# Side-chain edits in a minibinder against a Pseudoteredinibacter peptidylprolyl isomerase

The target is a peptidylprolyl isomerase from Pseudoteredinibacter.

Target sequence: MNLGRSLVKQVSMQTGLGELIFELYPNKAPKTVANFLRYVESKRFNGSDFFRIVTEAHPQTEDPVKIETIQGGLNIDHPNLLESIGHEPTTETGLHHRRGSLSMARYQVGSANGSFFICFRDEPALDFAGARQPDGQGFAVFGQLVDGYPVLDALYARAERDEYLTTPIAIEQVSVLHAP

Starting binder sequence: GRTLEEKLADLRRLKRKIKDWIMMKVPLDRLERVFDEFIELQEEIGVDEEIIEAYREGFEKVRRERLEEAARQ

Backbone model:
Amino acid sequence: MNLGRSLVKQVSMQTGLGELIFELYPNKAPKTVANFLRYVESKRFNGSDFFRIVTEAHPQTEDPVKIETIQGGLNIDHPNLLESIGHEPTTETGLHHRRGSLSMARYQVGSANGSFFICFRDEPALDFAGARQPDGQGFAVFGQLVDGYPVLDALYARAERDEYLTTPIAIEQVSVLHAP
Amino acid sequence: GRTLEEKLADLRRLKRKIKDWIMMKVPLDRLERVFDEFIELQEEIGVDEEIIEAYREGFEKVRRERLEEAARQ
Repeated sequence: MNLGRSLVKQVSMQTGLGELIFELYPNKAPKTVANFLRYVESKRFNGSDFFRIVTEAHPQTEDPVKIETIQGGLNIDHPNLLESIGHEPTTETGLHHRRGSLSMARYQVGSANGSFFICFRDEPALDFAGARQPDGQGFAVFGQLVDGYPVLDALYARAERDEYLTTPIAIEQVSVLHAP
Repeated sequence: GRTLEEKLADLRRLKRKIKDWIMMKVPLDRLERVFDEFIELQEEIGVDEEIIEAYREGFEKVRRERLEEAARQ
């Protein structure tokens, strides 16, 4: 009996385009999941948005590898940001960037806090030793989309000429789902 | 013709982009082009010149810091 331990948690993200349901892995990425749940339980994501969509069509000249991701949450300097967290690379967690993976945006290692992204497709370049981030440490996967793939497709379809959206898509509410 | 509301939305987009690009160390020539677009849009909207100048001064600090880092190389 695993009293007091959970292998997974689920969250519902209600967006302007519909609901996304993610599975989170606290036993694999404990720091990252705990950080994300801090934002969820304190309602800090409520009223945030998806503000950046990267596609193959966008110039990504600062990086040699193209990716397709949908980024949201709280942008830099947002007053509701909490302290940053230590980095949990994919080699440590055993989680990898696949279509629907939920992962932390960051600048340097240790800067992740309130911004996350969803992979539109498999993105091995975002894993540890992947070429997307020059420091070689990749990005911290901590969850997976398990329902709402039509909503993910609708988010992707809202891509604009620039990666940064003039019409961000609302994140109306994020809440923990309690298993029956 | 863009409406004022559309221009303000675009201004917010550019501000987010510039902040991220500074942190990402995007090459200065690309960053300057986006910054110029931001300033031109502010002028088009009619933003107070003192506010525009404050943004210019902040960007000059970024440019200066990058040149100083390169000189220490």

All structures and effects on binding described here are computed estimates, and none has been measured.

## The helical face of the binder

The first design, K17->R + R30->Q, is predicted to be strongly deleterious. In the starting binder, K17 on helix 1 forms a salt bridge with target D162 and rests against Y164, while R30 on helix 2 hydrogen-bonds to target T61 and pairs with E62. The variant has no reliable placement, and this design alone cannot apportion the blame.

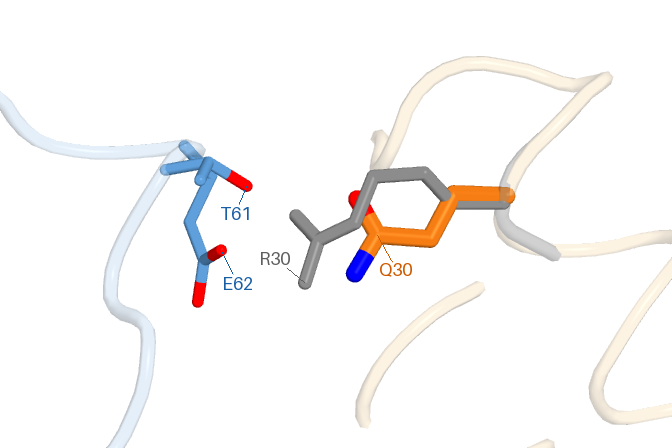
R30->Q near target T61 and E62, overlaid on the earlier pose, with the old side chain gray, the new one orange and target residues blue. Here and below, any dashes link polar atoms that lie close in one sampled model; the discussion ignores those that don't recur across predictions.

W21->V, on helix 1, is far inferior to the starting binder by the score. The tryptophan only grazes target Y164, so its contacts do not explain why the binding mode becomes uncertain. Its large ring may support the binder's own structure.

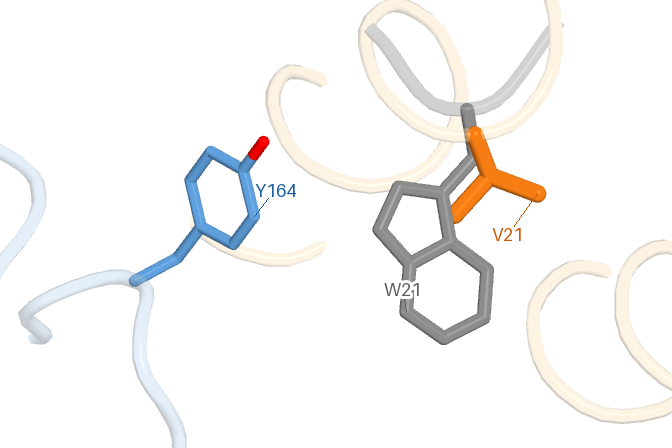
W21->V beside target Y164, overlaid on the earlier pose.

The edit D20->N is predicted to be very harmful. From helix 1, D20 hydrogen-bonds to target N75, Y107 and Y164. Asparagine is almost the same size but replaces a charged acceptor oxygen with a donor group, which probably upsets this network. No convincing complex emerges.

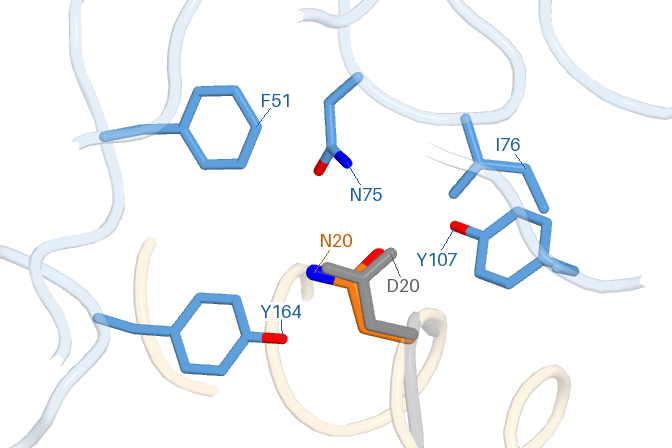
D20->N among target N75, Y107 and Y164, overlaid on the earlier pose.

A large deleterious effect is also predicted for R16->K. This helix 1 arginine forms a salt bridge with target D49 and lies against F51, both in strands. Lysine keeps the charge, yet the placement becomes unreliable, suggesting that the site needs arginine's reach and flat guanidinium group.

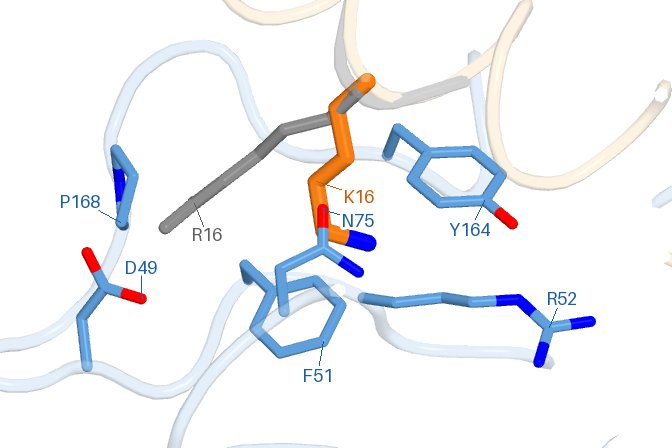
R16->K near target D49 and F51, overlaid on the earlier pose.

## Contacts with the acidic target loops

R30->V is predicted to be severely harmful. Valine is short and nonpolar, so it can reproduce neither the hydrogen bond to target T61 nor the salt bridge to E62. That loss may be why the binder finds no clear position.

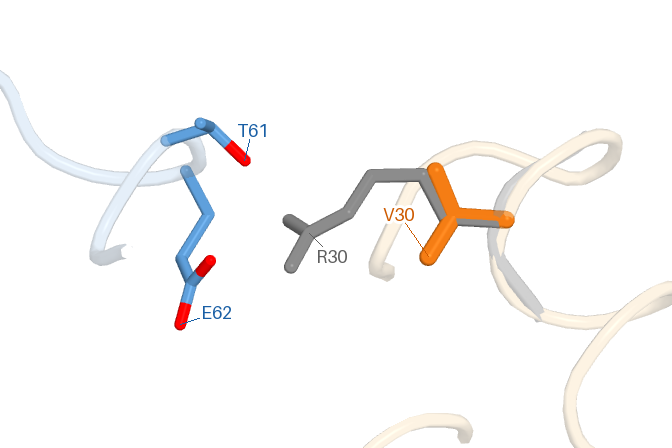
R30->V near target T61 and E62, overlaid on the earlier pose.

With R30->Y, the design is again far inferior by the score, and its placement is uncertain. Tyrosine restores length and can donate a hydrogen bond, but offers no charge to target E62. Bulk and polarity alone appear insufficient.

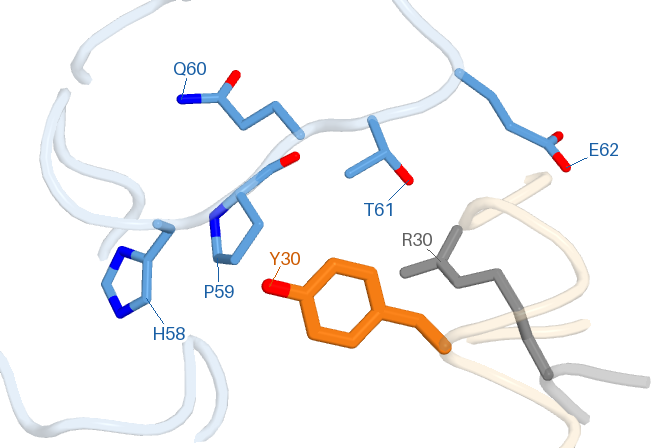
R30->Y beside target H58 through E62.

On its own, K17->R is predicted to be strongly deleterious. Arginine could in principle keep the salt bridge to target D162, but no dependable complex is modelled. Its broader tip may fit poorly between D162 and Y164. This edit suffices for a loss like that of the first design, leaving the effect of R30->Q unknown.

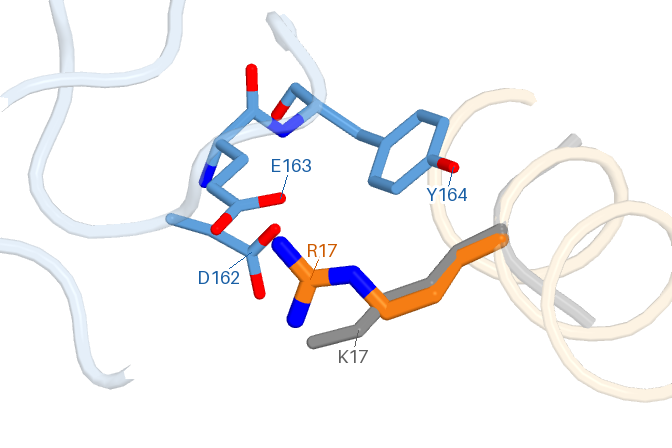
K17->R near target D162, E163 and Y164, overlaid on the earlier pose.

## The interface margin and beyond

Q42->M is predicted to be beneficial, and this design becomes the current lead. Neither side chain at this helix 2 position makes lasting contact with the target, so the contacts offer no explanation. Methionine might improve packing within the binder.

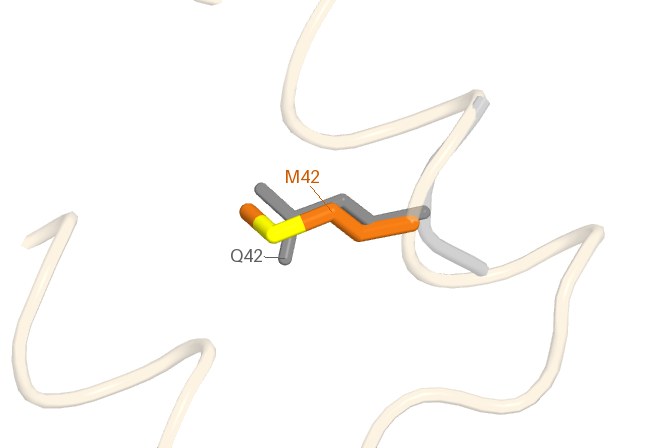
Q42->M, with no target residue near enough to be drawn.

Against the current lead, W21->E is predicted to be very harmful. The light touch of W21 on target Y164 gives way to an uncertain binding mode. Since valine and glutamate both fare badly, the loss of the large aromatic ring is the likelier cause.

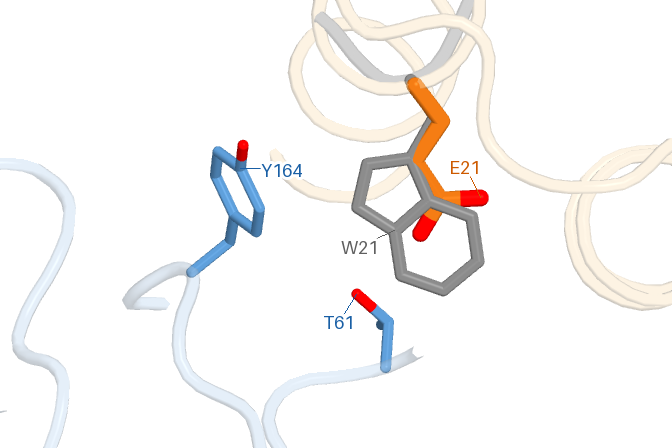
W21->E near target T61 and Y164, overlaid on the earlier pose.

## Helix 1 and the target tyrosines

The design K17->Q + M24->L is far inferior by the score and has no reliable placement. Glutamine removes the charge that K17 presents to target D162, while leucine puts a branched chain where M24 lies against target Y107. Position 17 has already proved sensitive, but neither edit is isolated here.

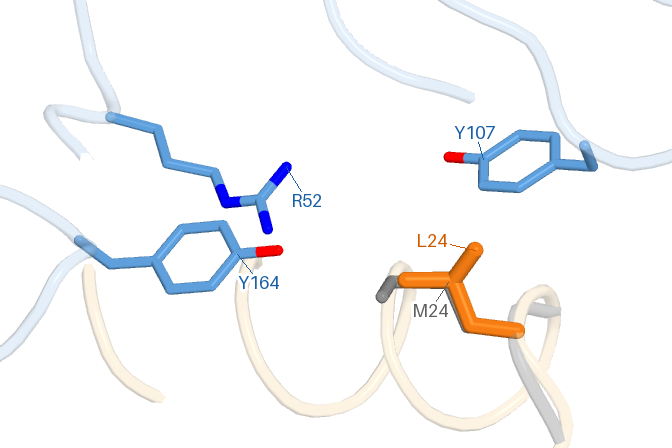
M24->L near target R52, Y107 and Y164, overlaid on the earlier pose.

For M23->E, the predicted effect is strongly deleterious. Binder M23 nestles against target I76 and Y107, a largely hydrophobic patch. A carboxylate there would probably shed water without gaining a charged partner, and the variant does not dock convincingly.

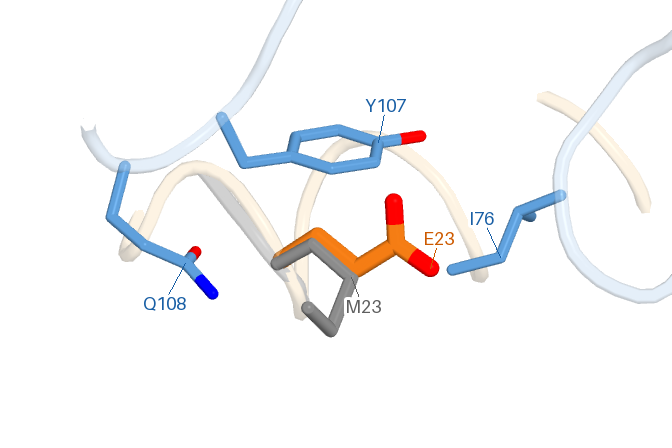
M23->E near target I76, Y107 and Q108, overlaid on the earlier pose.

R13->F + R16->F is predicted to be severely harmful. In the current lead, R13 lies along target D162, Y164, L165 and T166, forming a salt bridge with D162, while R16 pairs with target D49. The variant adopts a different pose, with F13 against target Y107, Q108, P134 and D135, and F16 against R52 and Y107. These new contacts apparently do not compensate for losing two salt bridges, although the share of each edit is unknown.

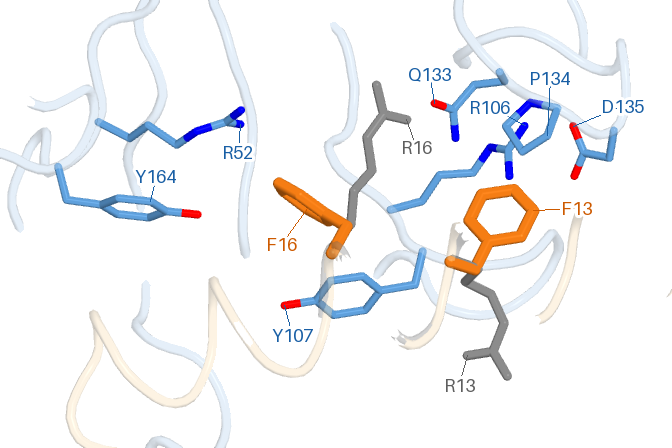
R13->F + R16->F near target R52, Y107, P134 and D135, with the old binder overlaid on the new pose.

## Contacts along the three helices

R30->K is predicted to be helpful and joins Q42->M in the current lead. In the preceding lead, R30 only brushes target T61 and E62, although it engages both in the starting binder. K30 hydrogen-bonds to T61, lies against E62 and forms a salt bridge with it. Taken with valine and tyrosine, this suggests that the site favors a flexible, positive side chain, with lysine the better fit.

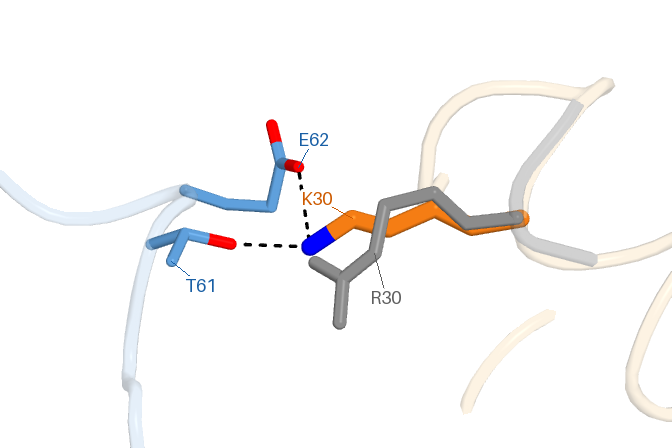
R30->K beside target T61 and E62.

By the score, M23->I + M24->A is far inferior to the current lead. Both binder methionines cover target Y107, and M23 also meets I76. Isoleucine is shorter and stiffer, and alanine removes most of a side chain, so poorer coverage may explain the uncertain placement. Either edit could be responsible.

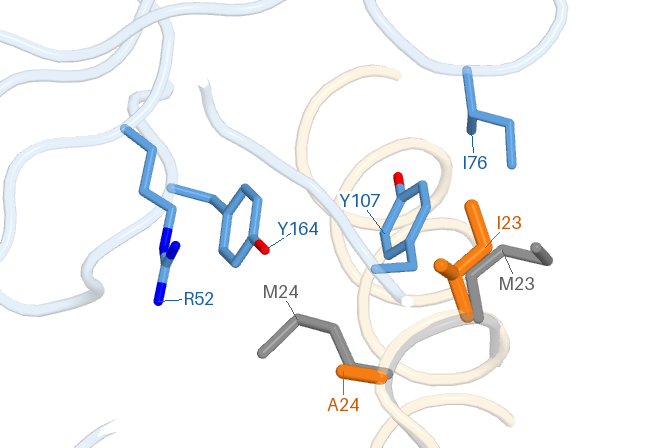
M23->I + M24->A near target I76 and Y107, overlaid on the earlier pose.

D10->E + K19->L, both on helix 1, is predicted to be beneficial, and both edits enter the current lead. Position 10 only skims target T166 before and after. K19 pairs with target D77 in the starting binder, but by the preceding lead it contacts only I76. L19 rests on both I76 and D77, and binder K15 gains a salt bridge to D77. Leucine plausibly suits the nonpolar I76 while K15 supplies the charge, but the gain cannot be assigned to either edit.

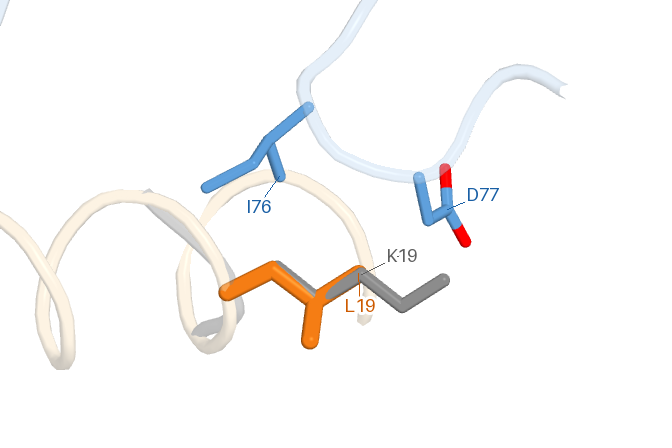
K19->L beside target I76 and D77.

F59->M, on helix 3, is predicted to be neutral and is not carried forward. Neither residue makes steady contact with the target, and the binder appears to tolerate either hydrophobic side chain here.

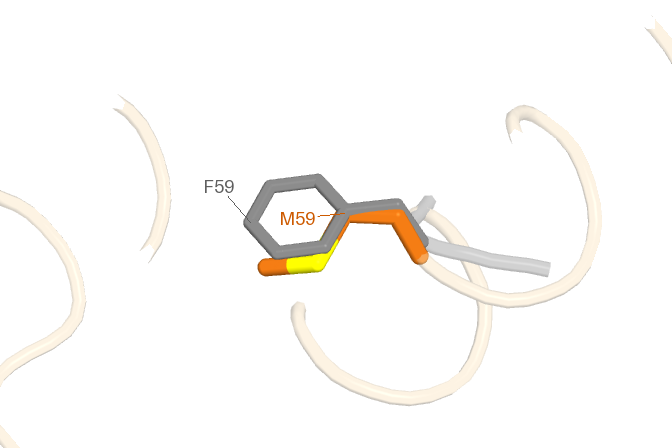
F59->M, with no target residue near enough to be drawn.

## The complete interface

The best design carries D10->E + K19->L + R30->K + Q42->M. It is far superior to the starting binder by the score, and its interface is predicted with confidence.

Final binder sequence: GRTLEEKLAELRRLKRKILDWIMMKVPLDKLERVFDEFIELMEEIGVDEEIIEAYREGFEKVRRERLEEAARQ

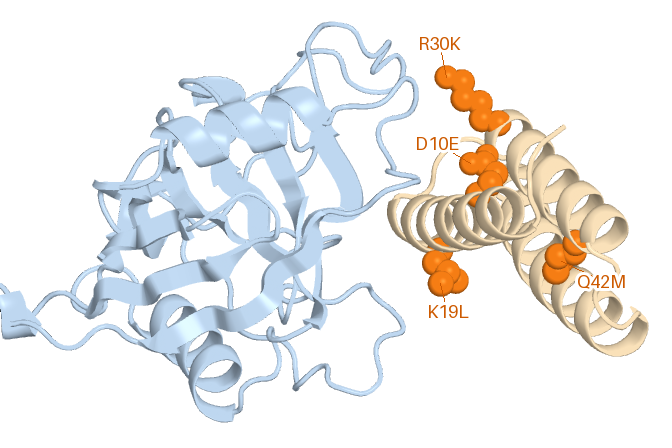
The whole final complex, with the target pale blue, the binder pale orange and side chains that differ from the start as orange spheres.

The predictions favor a binder that meets the target's acidic residues with well-placed positive charges. Binder R13 and K17 pair with target D162, R16 with D49, K15 with D77, and K30 with E62. Side-chain shape matters too: arginine is preferred at 16, and lysine at 17 and 30. Binder D20 supplies a carboxylate that hydrogen-bonds to target Y107 and Y164.

The favored nonpolar contacts place binder L19 and M23 on target I76, and M23 and M24 on Y107, with binder P27 resting against target E62. W21 is worth keeping despite its slight contact, and methionine is favored at 42, away from the target.

The predictions argue against exchanging arginine and lysine at 16 or 17, neutralizing D20, putting valine or tyrosine at 30, placing an acid at 23, or shrinking W21. They also disfavor phenylalanines at both 13 and 16, and shortening the two methionines over target Y107 together.